A phenylalanine in a loop of the target, bacterial polyribonucleotide nucleotidyltransferase, gave this site its character: an aromatic ring beside a set of strands bearing both nonpolar and charged side chains. The binder was a helical minibinder of 68 residues. All structures and outcomes here were computed, and none was measured in an experiment.

Target sequence: MIEIQDDGSVTISCVSNEGAQAAKAKIEAITAEVEVGKVYDGTVVRLLDFGAIVNIMPGRDGLLHVSQIANERVNNVADYVKEGQAVRVKVLETDERGKIRLSMKALLEQQNAG

Starting binder: GPSTSALVRELARMLNDYVASGGPFDRRRAKRLLRRMTSDDAYELLESIPDDARALLFDIAFDVAAEQ

Co-folded model of the target and the binder:
């Protein structure tokens, strides 16, 4: 029983604030499904001259820019990835609208960093 | 011709002007330019803009890709 301490008001405030912070953390975890820096197994949905769209979760697509496909210059996206292909991609960033930037190149650099 | 594509020069100018002054951005025109770019144009564009314009570029590129 915390109120038997003469500084129990501080303890009561901490318990109340902890409950609110825990609820906030749960809401943020649910709304922040995609984590920056995390690696996903994705499926290539569409090819473009400037990159590819990759699905990483149901209803969540990201942009894999041509510069992020390989450690070398990519002159033709179709030479490196195909529609329907499984790829591993790292999330570089997300924005407030849920747009996701992806990279295959970041994983190649990670493997070589040792 | 010049080493820099006219498509790249125009979209890079639009992005740089927006970052510098924050005025209205003609998103429809930017999408039309981006749809016509080759892979080489995409690399050149990325090299031709400041870092703080890259978020807008990728936002537009995502929308173009999702619409196709």
């Amino acid at each position: 029983m915390i109120e038997i301490q003469d500084d129990g008001s501080v303890t009561i405030s901490c318990v109340s604030n902890e409950g609110a912070q825990a609820a906030k953390a749960k809401i943020e975890a649910i709304t922040a499904e995609v984590e920056v820096g995390k690696v996903y197994d994705g499926t290539v949905v569409r090819l473009l001259d400037f990159g590819a769209i990759v699905n990483i979760m149901p209803g969540r697509d990201g942009l894999l820019h041509v510069s992020q496909i390989a450690n070398e210059r990519v002159n033709n996206v179709a030479d490196y990835v195909k529609e329907g292909q499984a790829v591993r991609v790292k999330v570089l960033e997300t924005d407030e609208r849920g747009k996701i930037r992806l990279s295959m190149k970041a994983l190649l650099e990670q493997q070589n960093a040792g | 011709g010049p080493s820099t594509s006219a498509l790249v020069r125009e979209l890079a100018r639009m992005l740089n002007d927006y970052v510098a002054s924050g005025g209205p951005f003609d998103r429809r025109r930017a999408k039309r330019l981006l749809r016509r770019m080759t892979s080489d144009d995409a690399y050149e564009l990325l090299e031709s803009i400041p870092d703080d314009a890259r978020a807008l570029l990728f936002d537009i590129a995502f929308d173009v890709a999702a619409e196709q």

That ring, target Phe50, lay against binder Leu34, Ala42, Ala61 and Val64. The binder's third helix met the target's loops, while its fourth ran across the strands. Each trial mutated the working design, meaning the best binder up to that point.

Trial 1 was Y43E+F58Q. Binder Tyr43, on helix 3, hydrogen-bonded to the backbone of target Val66 and Val74 and rested against Val66, Ser67 and Arg73; binder Phe58, on helix 4, covered target Leu63, His65 and Arg101. Predicted binding was greatly weakened relative to the working design. The model found no reliable placement for the binder. Losing aromatic surface was a plausible cause, though the two mutations could not be separated here.

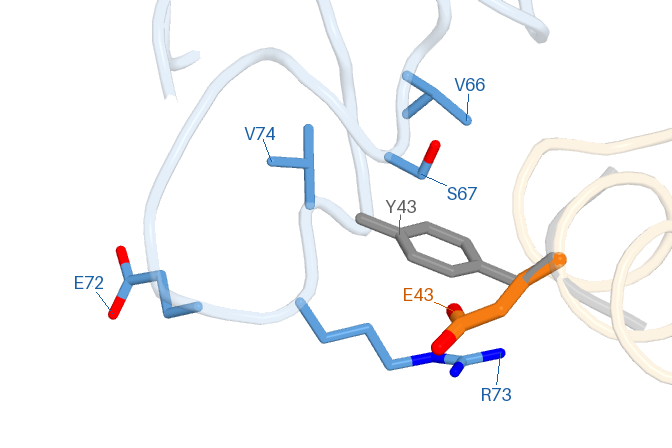
Y43E overlaid on the earlier pose, with the old side chain gray, the new one orange, and target residues including Val66, Ser67, Arg73 and Val74 blue. Throughout, dashed lines are the polar contacts of just the one model drawn; the text follows the consensus of the predictions, so the two can differ.

Trial 2, F62D, replaced a helix 4 ring that lay over target Asp61, Gly62, Leu63 and Lys99. According to the model, it likely diminished binding severely. No dependable complex emerged. Aspartate probably covered too little of this patch, and it would have brought a negative charge near target Asp61.

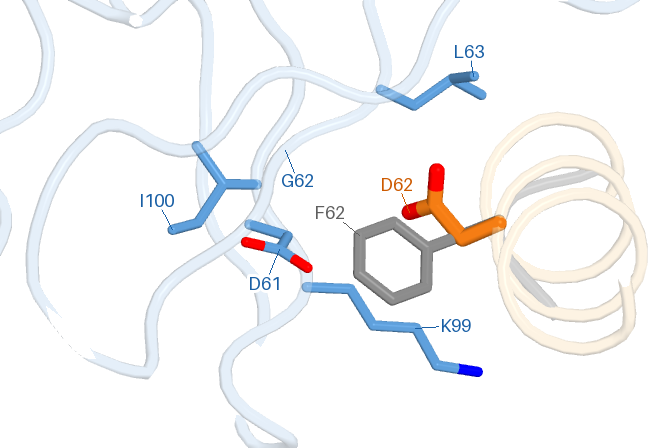
F62D overlaid on the earlier pose, beside target Asp61, Gly62, Leu63 and Lys99.

Trial 3 tried F58Q alone, changing the ring that met target Leu63, His65 and Arg101. Binding dropped steeply, per the model. The binder's position became uncertain, so this mutation was damaging even without Y43E. A flexible polar amide presumably could not replace a flat ring against those side chains.

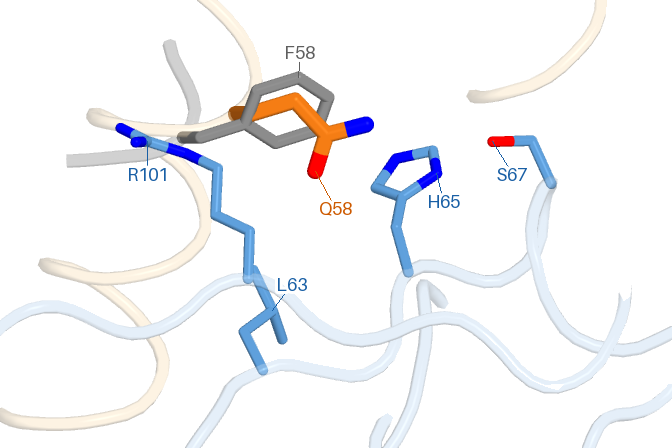
F58Q with target Leu63, His65, Ser67 and Arg101.

Trial 4 was D59R+F62Y. Binder Asp59, on helix 4, formed a salt bridge with target Lys99 but also sat near the like-charged target Asp95; binder Phe62 touched the same lysine. The computed call was much weaker binding than the working design. There was no trustworthy pose to inspect. Arginine may have repelled the lysine, or the added hydroxyl may have fitted poorly against the strand.

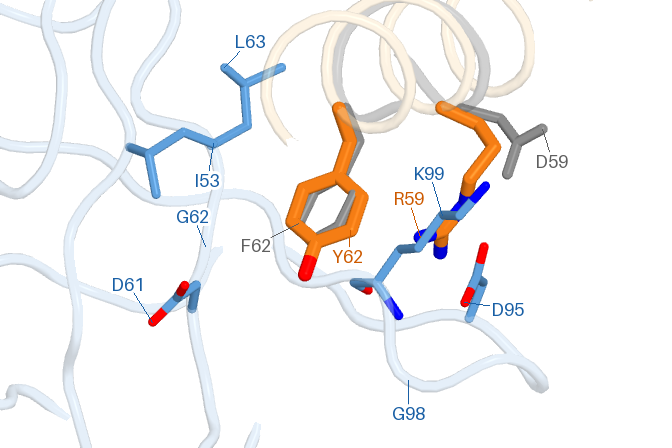
D59R+F62Y overlaid on the earlier pose, near target Asp61, Gly62, Leu63, Asp95 and Lys99.

Trial 5, D40E+F62D, lengthened the helix 3 acid paired with target Arg73 and replaced the ring over target Gly62. The model suggested that binding was likely much diminished. It could not settle on an arrangement for the complex. F62D had done as much alone, so the effect of D40E remained unknown.

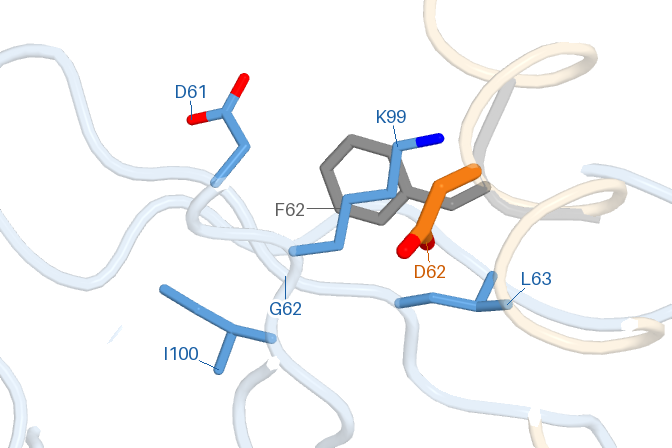
F62D overlaid on the earlier pose, with target Asp61, Gly62, Leu63, Lys99 and Ile100.

Trial 6 tried A42G, removing a helix 3 methyl group that touched target Phe50. Modelled binding fell sharply. The binder no longer docked convincingly. Glycine both gives up a nonpolar contact and tends to loosen helices, and either could explain why so small a change cost so much.

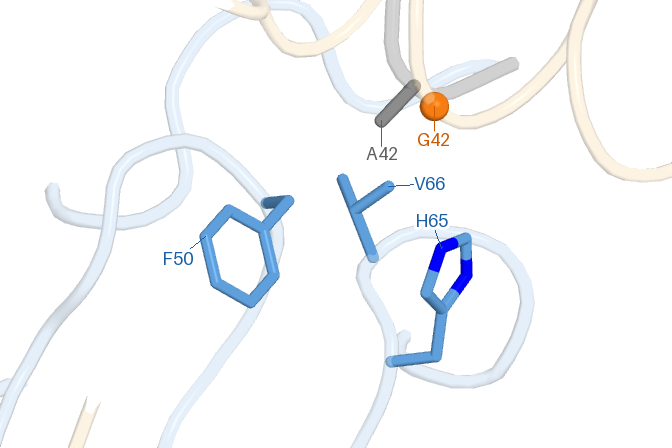
A42G with target Phe50, His65 and Val66.

Trial 7 was S39A+A66M. Binder Ser39, on helix 3, hydrogen-bonded to the backbone of target Asp49, while binder Ala66, on helix 4, only grazed target Arg46. Predicted binding improved relative to the working design, and both mutations were carried forward. Ala39 brushed target Asp49, Val66, Val74 and Asn75, and Met66 reached target Ile53. The new nonpolar contact may have outweighed the lost hydrogen bond, and alanine may have steadied the helix, but neither mutation was tested alone.

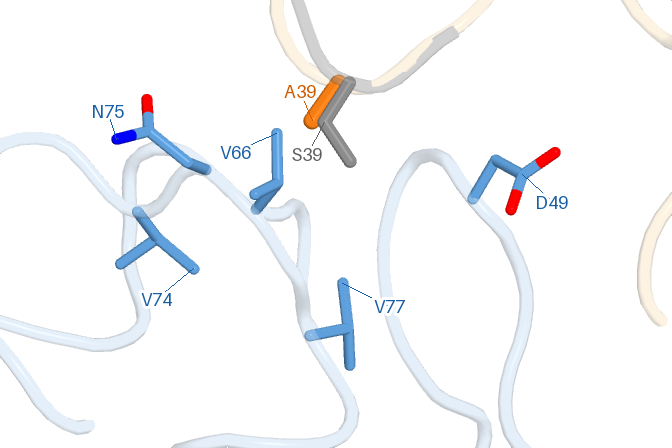
S39A with target Asp49, Val66, Val74 and Asn75.

Trial 8 was F62M+D63T. Binder Phe62 now rested on target Gly62 and Lys99, and its helix 4 neighbor Asp63 made a salt bridge with that lysine. By the model's account, the pair likely reduced binding by a wide margin. Met62 touched target Asp61, Gly62, Leu63 and Lys99, whereas Thr63 scarcely reached the lysine. Touching more residues apparently did not make up for losing the ring, the charge pair, or both.

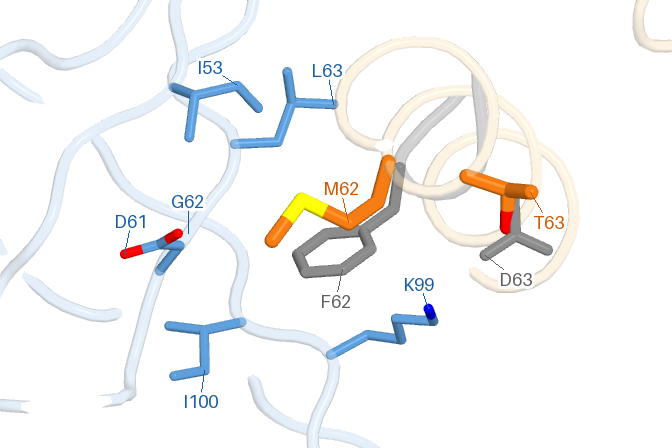
F62M+D63T with target Asp61, Gly62, Leu63 and Lys99.

Trial 9 tried A61M, enlarging a helix 4 side chain that sat against target Phe50. Binding rose, per the model, and the mutation joined the working design. Met61 kept that contact and extended to target His65. Its flexible nonpolar chain probably filled space between the two target rings that alanine had left open.

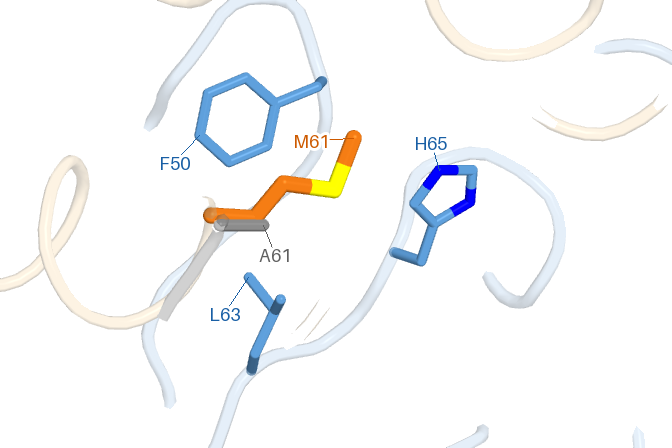
A61M with target Phe50, Leu63 and His65.

Trial 10 was D52A+F58Y. Binder Asp52, on helix 4, had no lasting contact with the target, and binder Phe58 lay against target His65 and Arg101. Predicted binding was essentially unchanged, so the working design was retained. Ala52 also made no consistent contact, while Tyr58 preserved the ring's packing and added a hydrogen bond to target Arg101. Binder Arg27 was no longer close to target Arg97. Keeping an aromatic ring seemed to matter more than gaining the bond.

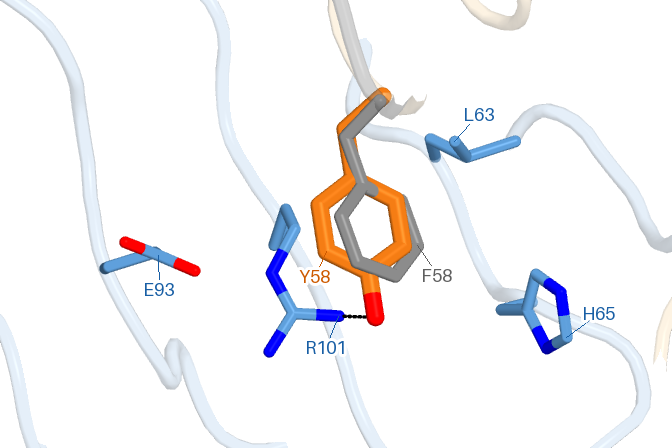
F58Y with target Leu63, His65, Glu93 and Arg101.

Trial 11, L15M+F58Y, changed the same ring over target His65 and Arg101, along with a helix 1 leucine that had no regular target partner. The model indicated likely no real effect on binding, and neither mutation was kept. Met15 stayed out of the interface; Tyr58 touched target Leu63, His65 and Arg101 and again hydrogen-bonded to the arginine. That bond may only have repaid the cost of taking the hydroxyl out of water.

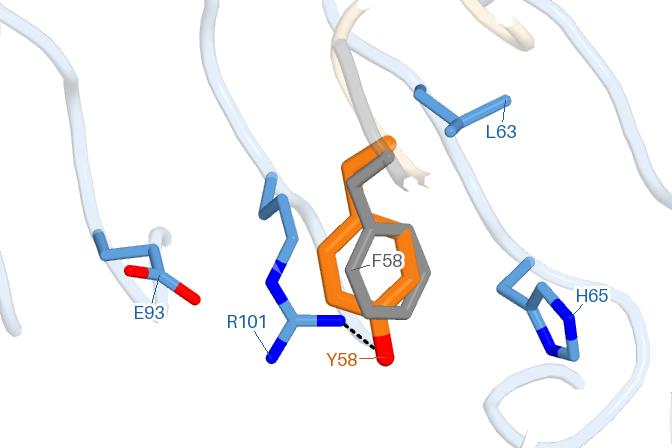
F58Y beside target Leu63, His65, Glu93 and Arg101.

Trial 12 tried A42G in the updated working design, where binder Ala42 shared target Phe50 with binder Met61. Computed binding dropped heavily. This time a pose was obtained, in which Gly42 had lost the phenylalanine and only skimmed target His65. The methionine evidently could not stand in for alanine's methyl group or its support of the helix.

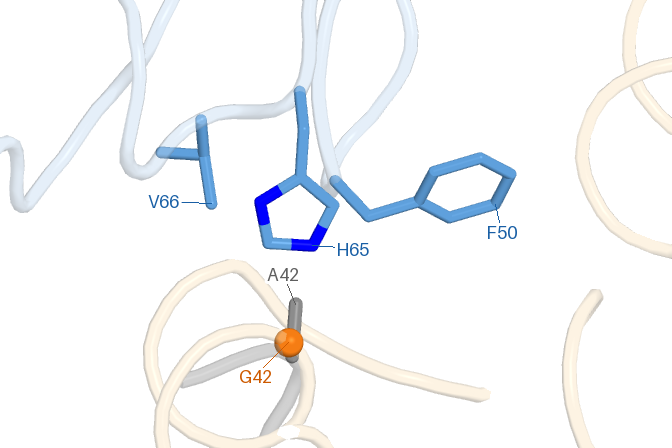
A42G beside target Phe50, His65 and Val66.

Trial 13 was A65K. Binder Ala65, on helix 4, nestled among target Leu48, Phe50 and Ile53, with a backbone hydrogen bond to target Arg46. The predicted call was far weaker binding than the working design. The model could not place the variant with confidence. A long, charged side chain probably suited neither the size nor the chemistry of this nonpolar spot.

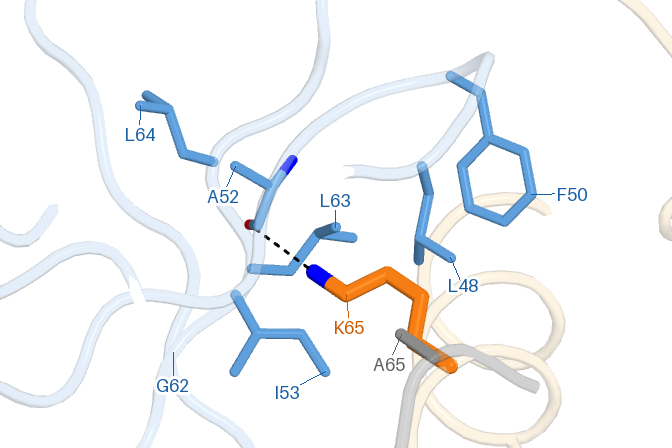
A65K with target Leu48, Phe50, Ile53 and Leu63.

Trial 14, Y43F+F62D, removed the hydroxyl from the tyrosine bonded to the backbone of target Val66 and Val74, and replaced the ring on target Asp61, Gly62 and Lys99. From the model's output, binding was likely diminished greatly. No credible pose remained. Since F62D had been so costly alone, the trial could not reveal what the hydroxyl was worth.

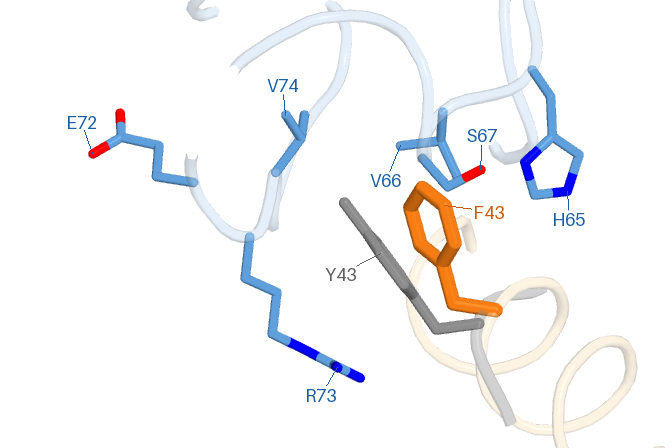
Y43F overlaid on the earlier pose, near target Val66, Ser67, Arg73 and Val74.

Trial 15 tried D40Q+Y43E. Both original residues engaged target Arg73, binder Asp40 through a salt bridge and binder Tyr43 through packing. Binding dropped in the model, plainly though less steeply than in the earlier losses. Gln40 hardly met the arginine. Glu43 still lay against target Val66, Ser67 and Arg73 and bonded to the backbone of Val74, but no longer to that of Val66. Glutamate may have partly imitated tyrosine while keeping a negative charge near the arginine.

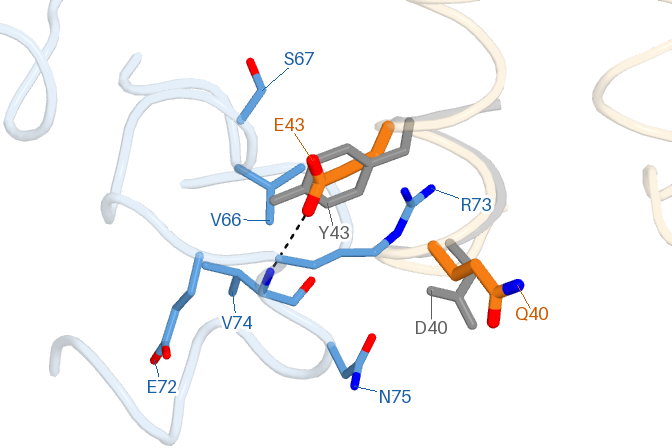
D40Q+Y43E with target Val66, Ser67, Arg73 and Val74.

Trial 16, A42N+Y43R, changed the alanine against target Phe50 and the tyrosine held by the backbone of target Val66 and Val74. Predicted binding was much weakened relative to the working design. Asn42 still touched the phenylalanine. Arg43 met target Ser67 and Arg73 but made neither backbone bond. Those missing bonds, repulsion between the arginines, and a polar amide against the target's ring could each have contributed.

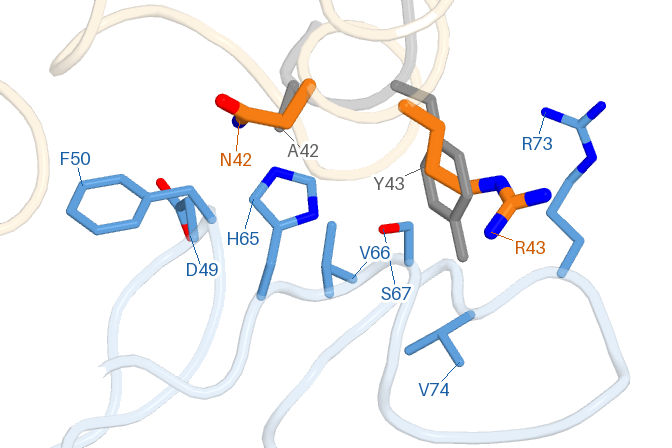
A42N+Y43R with target Phe50, Val66, Ser67, Arg73 and Val74.

Trial 17, D63E+A65W, lengthened the acid paired with target Lys99 and enlarged the alanine among target Leu48, Phe50 and Ile53. The model pointed to a likely large loss of binding. Glu63 held no stable contact, and Trp65 lay on target Ile53 and Asp61. Other contacts shifted too: binder Met66 left target Ile53, binder Phe62 traded target Asp61 for Leu63, and binder Leu34 gained target Phe50. The bulky ring may have displaced the helix, although the broken salt bridge could also have been responsible.

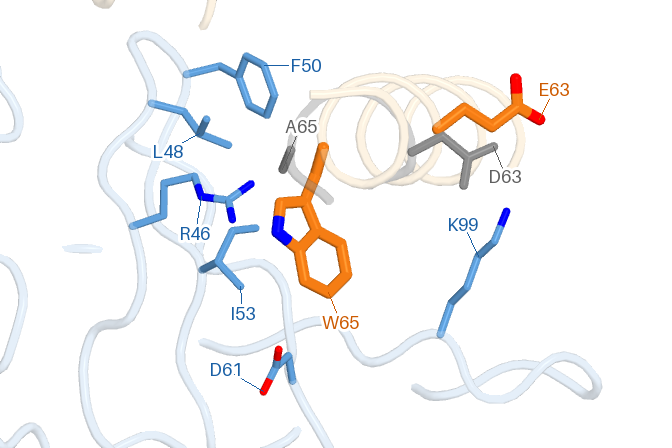
D63E+A65W with target Leu48, Phe50, Ile53, Asp61 and Lys99.

Trial 18 tried L46A+F62I. Binder Leu46, on helix 3, leaned on target His65, and binder Phe62 covered target Asp61, Gly62 and Lys99. Binding fell a long way, per the model. Ala46 made only glancing contact with the histidine, and Ile62 touched target Leu63 and Lys99, leaving Asp61 and Gly62. Binder Arg54 also came near the like-charged target Arg101. Poorer packing at either mutated position was a reasonable explanation.

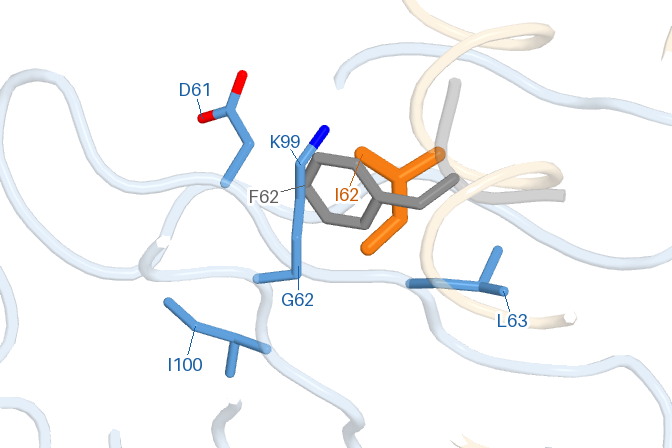
F62I with target Asp61, Gly62, Leu63 and Lys99.

Trial 19, F58R+M66F, replaced the ring on target His65 and Arg101 and the methionine on target Ile53. The computed call was greatly weakened binding relative to the working design. Arg58 gained a salt bridge with target Glu93 but lost the histidine and lay against the positive Arg101. Phe66 touched target Ile53 and Asp61, while binder Phe62 moved from target Asp61 and Gly62 to Leu63 and Ile100. Charge repulsion, lost aromatic packing or crowding by the new ring may have outweighed the salt bridge.

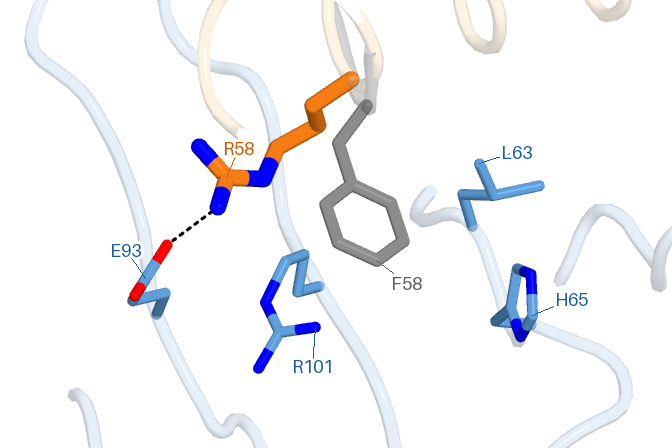
F58R with target Leu63, His65, Glu93 and Arg101.

The best design overall was the one from trial 9, carrying S39A+A61M+A66M. Its predicted binding was far better than that of the starting binder, and its interface was modelled with confidence. In it, binder Ala39 rested on target Asn75, binder Met61 on target Phe50 and His65, and binder Met66 on target Ile53.

Final binder: GPSTSALVRELARMLNDYVASGGPFDRRRAKRLLRRMTADDAYELLESIPDDARALLFDIMFDVAMEQ

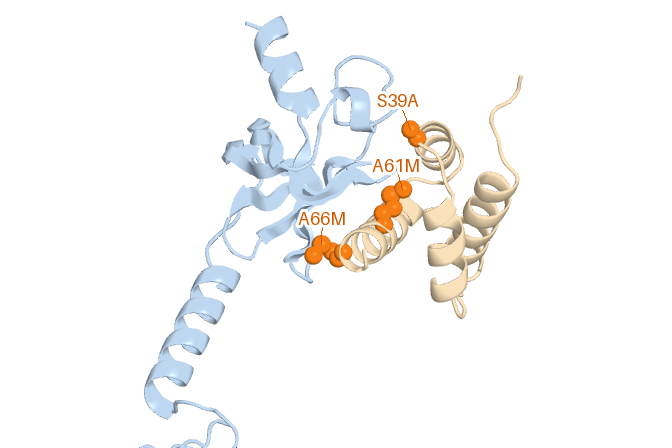
The whole final complex, with the target pale blue, the binder pale orange, and the side chains changed by S39A+A61M+A66M as orange spheres.

The predictions favored nonpolar side chains of well-matched size around target Phe50. Alanine suited binder positions 42 and 65, whereas position 61 had room for methionine, the only gain traced to a single mutation. Alanine at 39 and methionine at 66 were favored as a pair. Over the strands, the model preferred an aromatic ring at binder position 58, either phenylalanine or tyrosine, against target His65 and Arg101. It also preferred phenylalanine at binder position 62, over target Gly62 and Lys99, although only aspartate was tested there in isolation.

Around that core, the best-ranked designs kept binder Tyr43 bonded to the target's loop backbone, binder Leu46 on target His65, binder Asp40 paired with target Arg73, and binder Asp59 and Asp63 paired with target Lys99. These were changed only in combinations, so their individual importance stayed uncertain. The clearest things to avoid in the binder, by prediction, were glycine at 42, glutamine at 58, aspartate at 62 and lysine at 65. More tentatively, the model disfavored a bulky ring at 65 and new positive charges facing target Arg73, Lys99 or Arg101.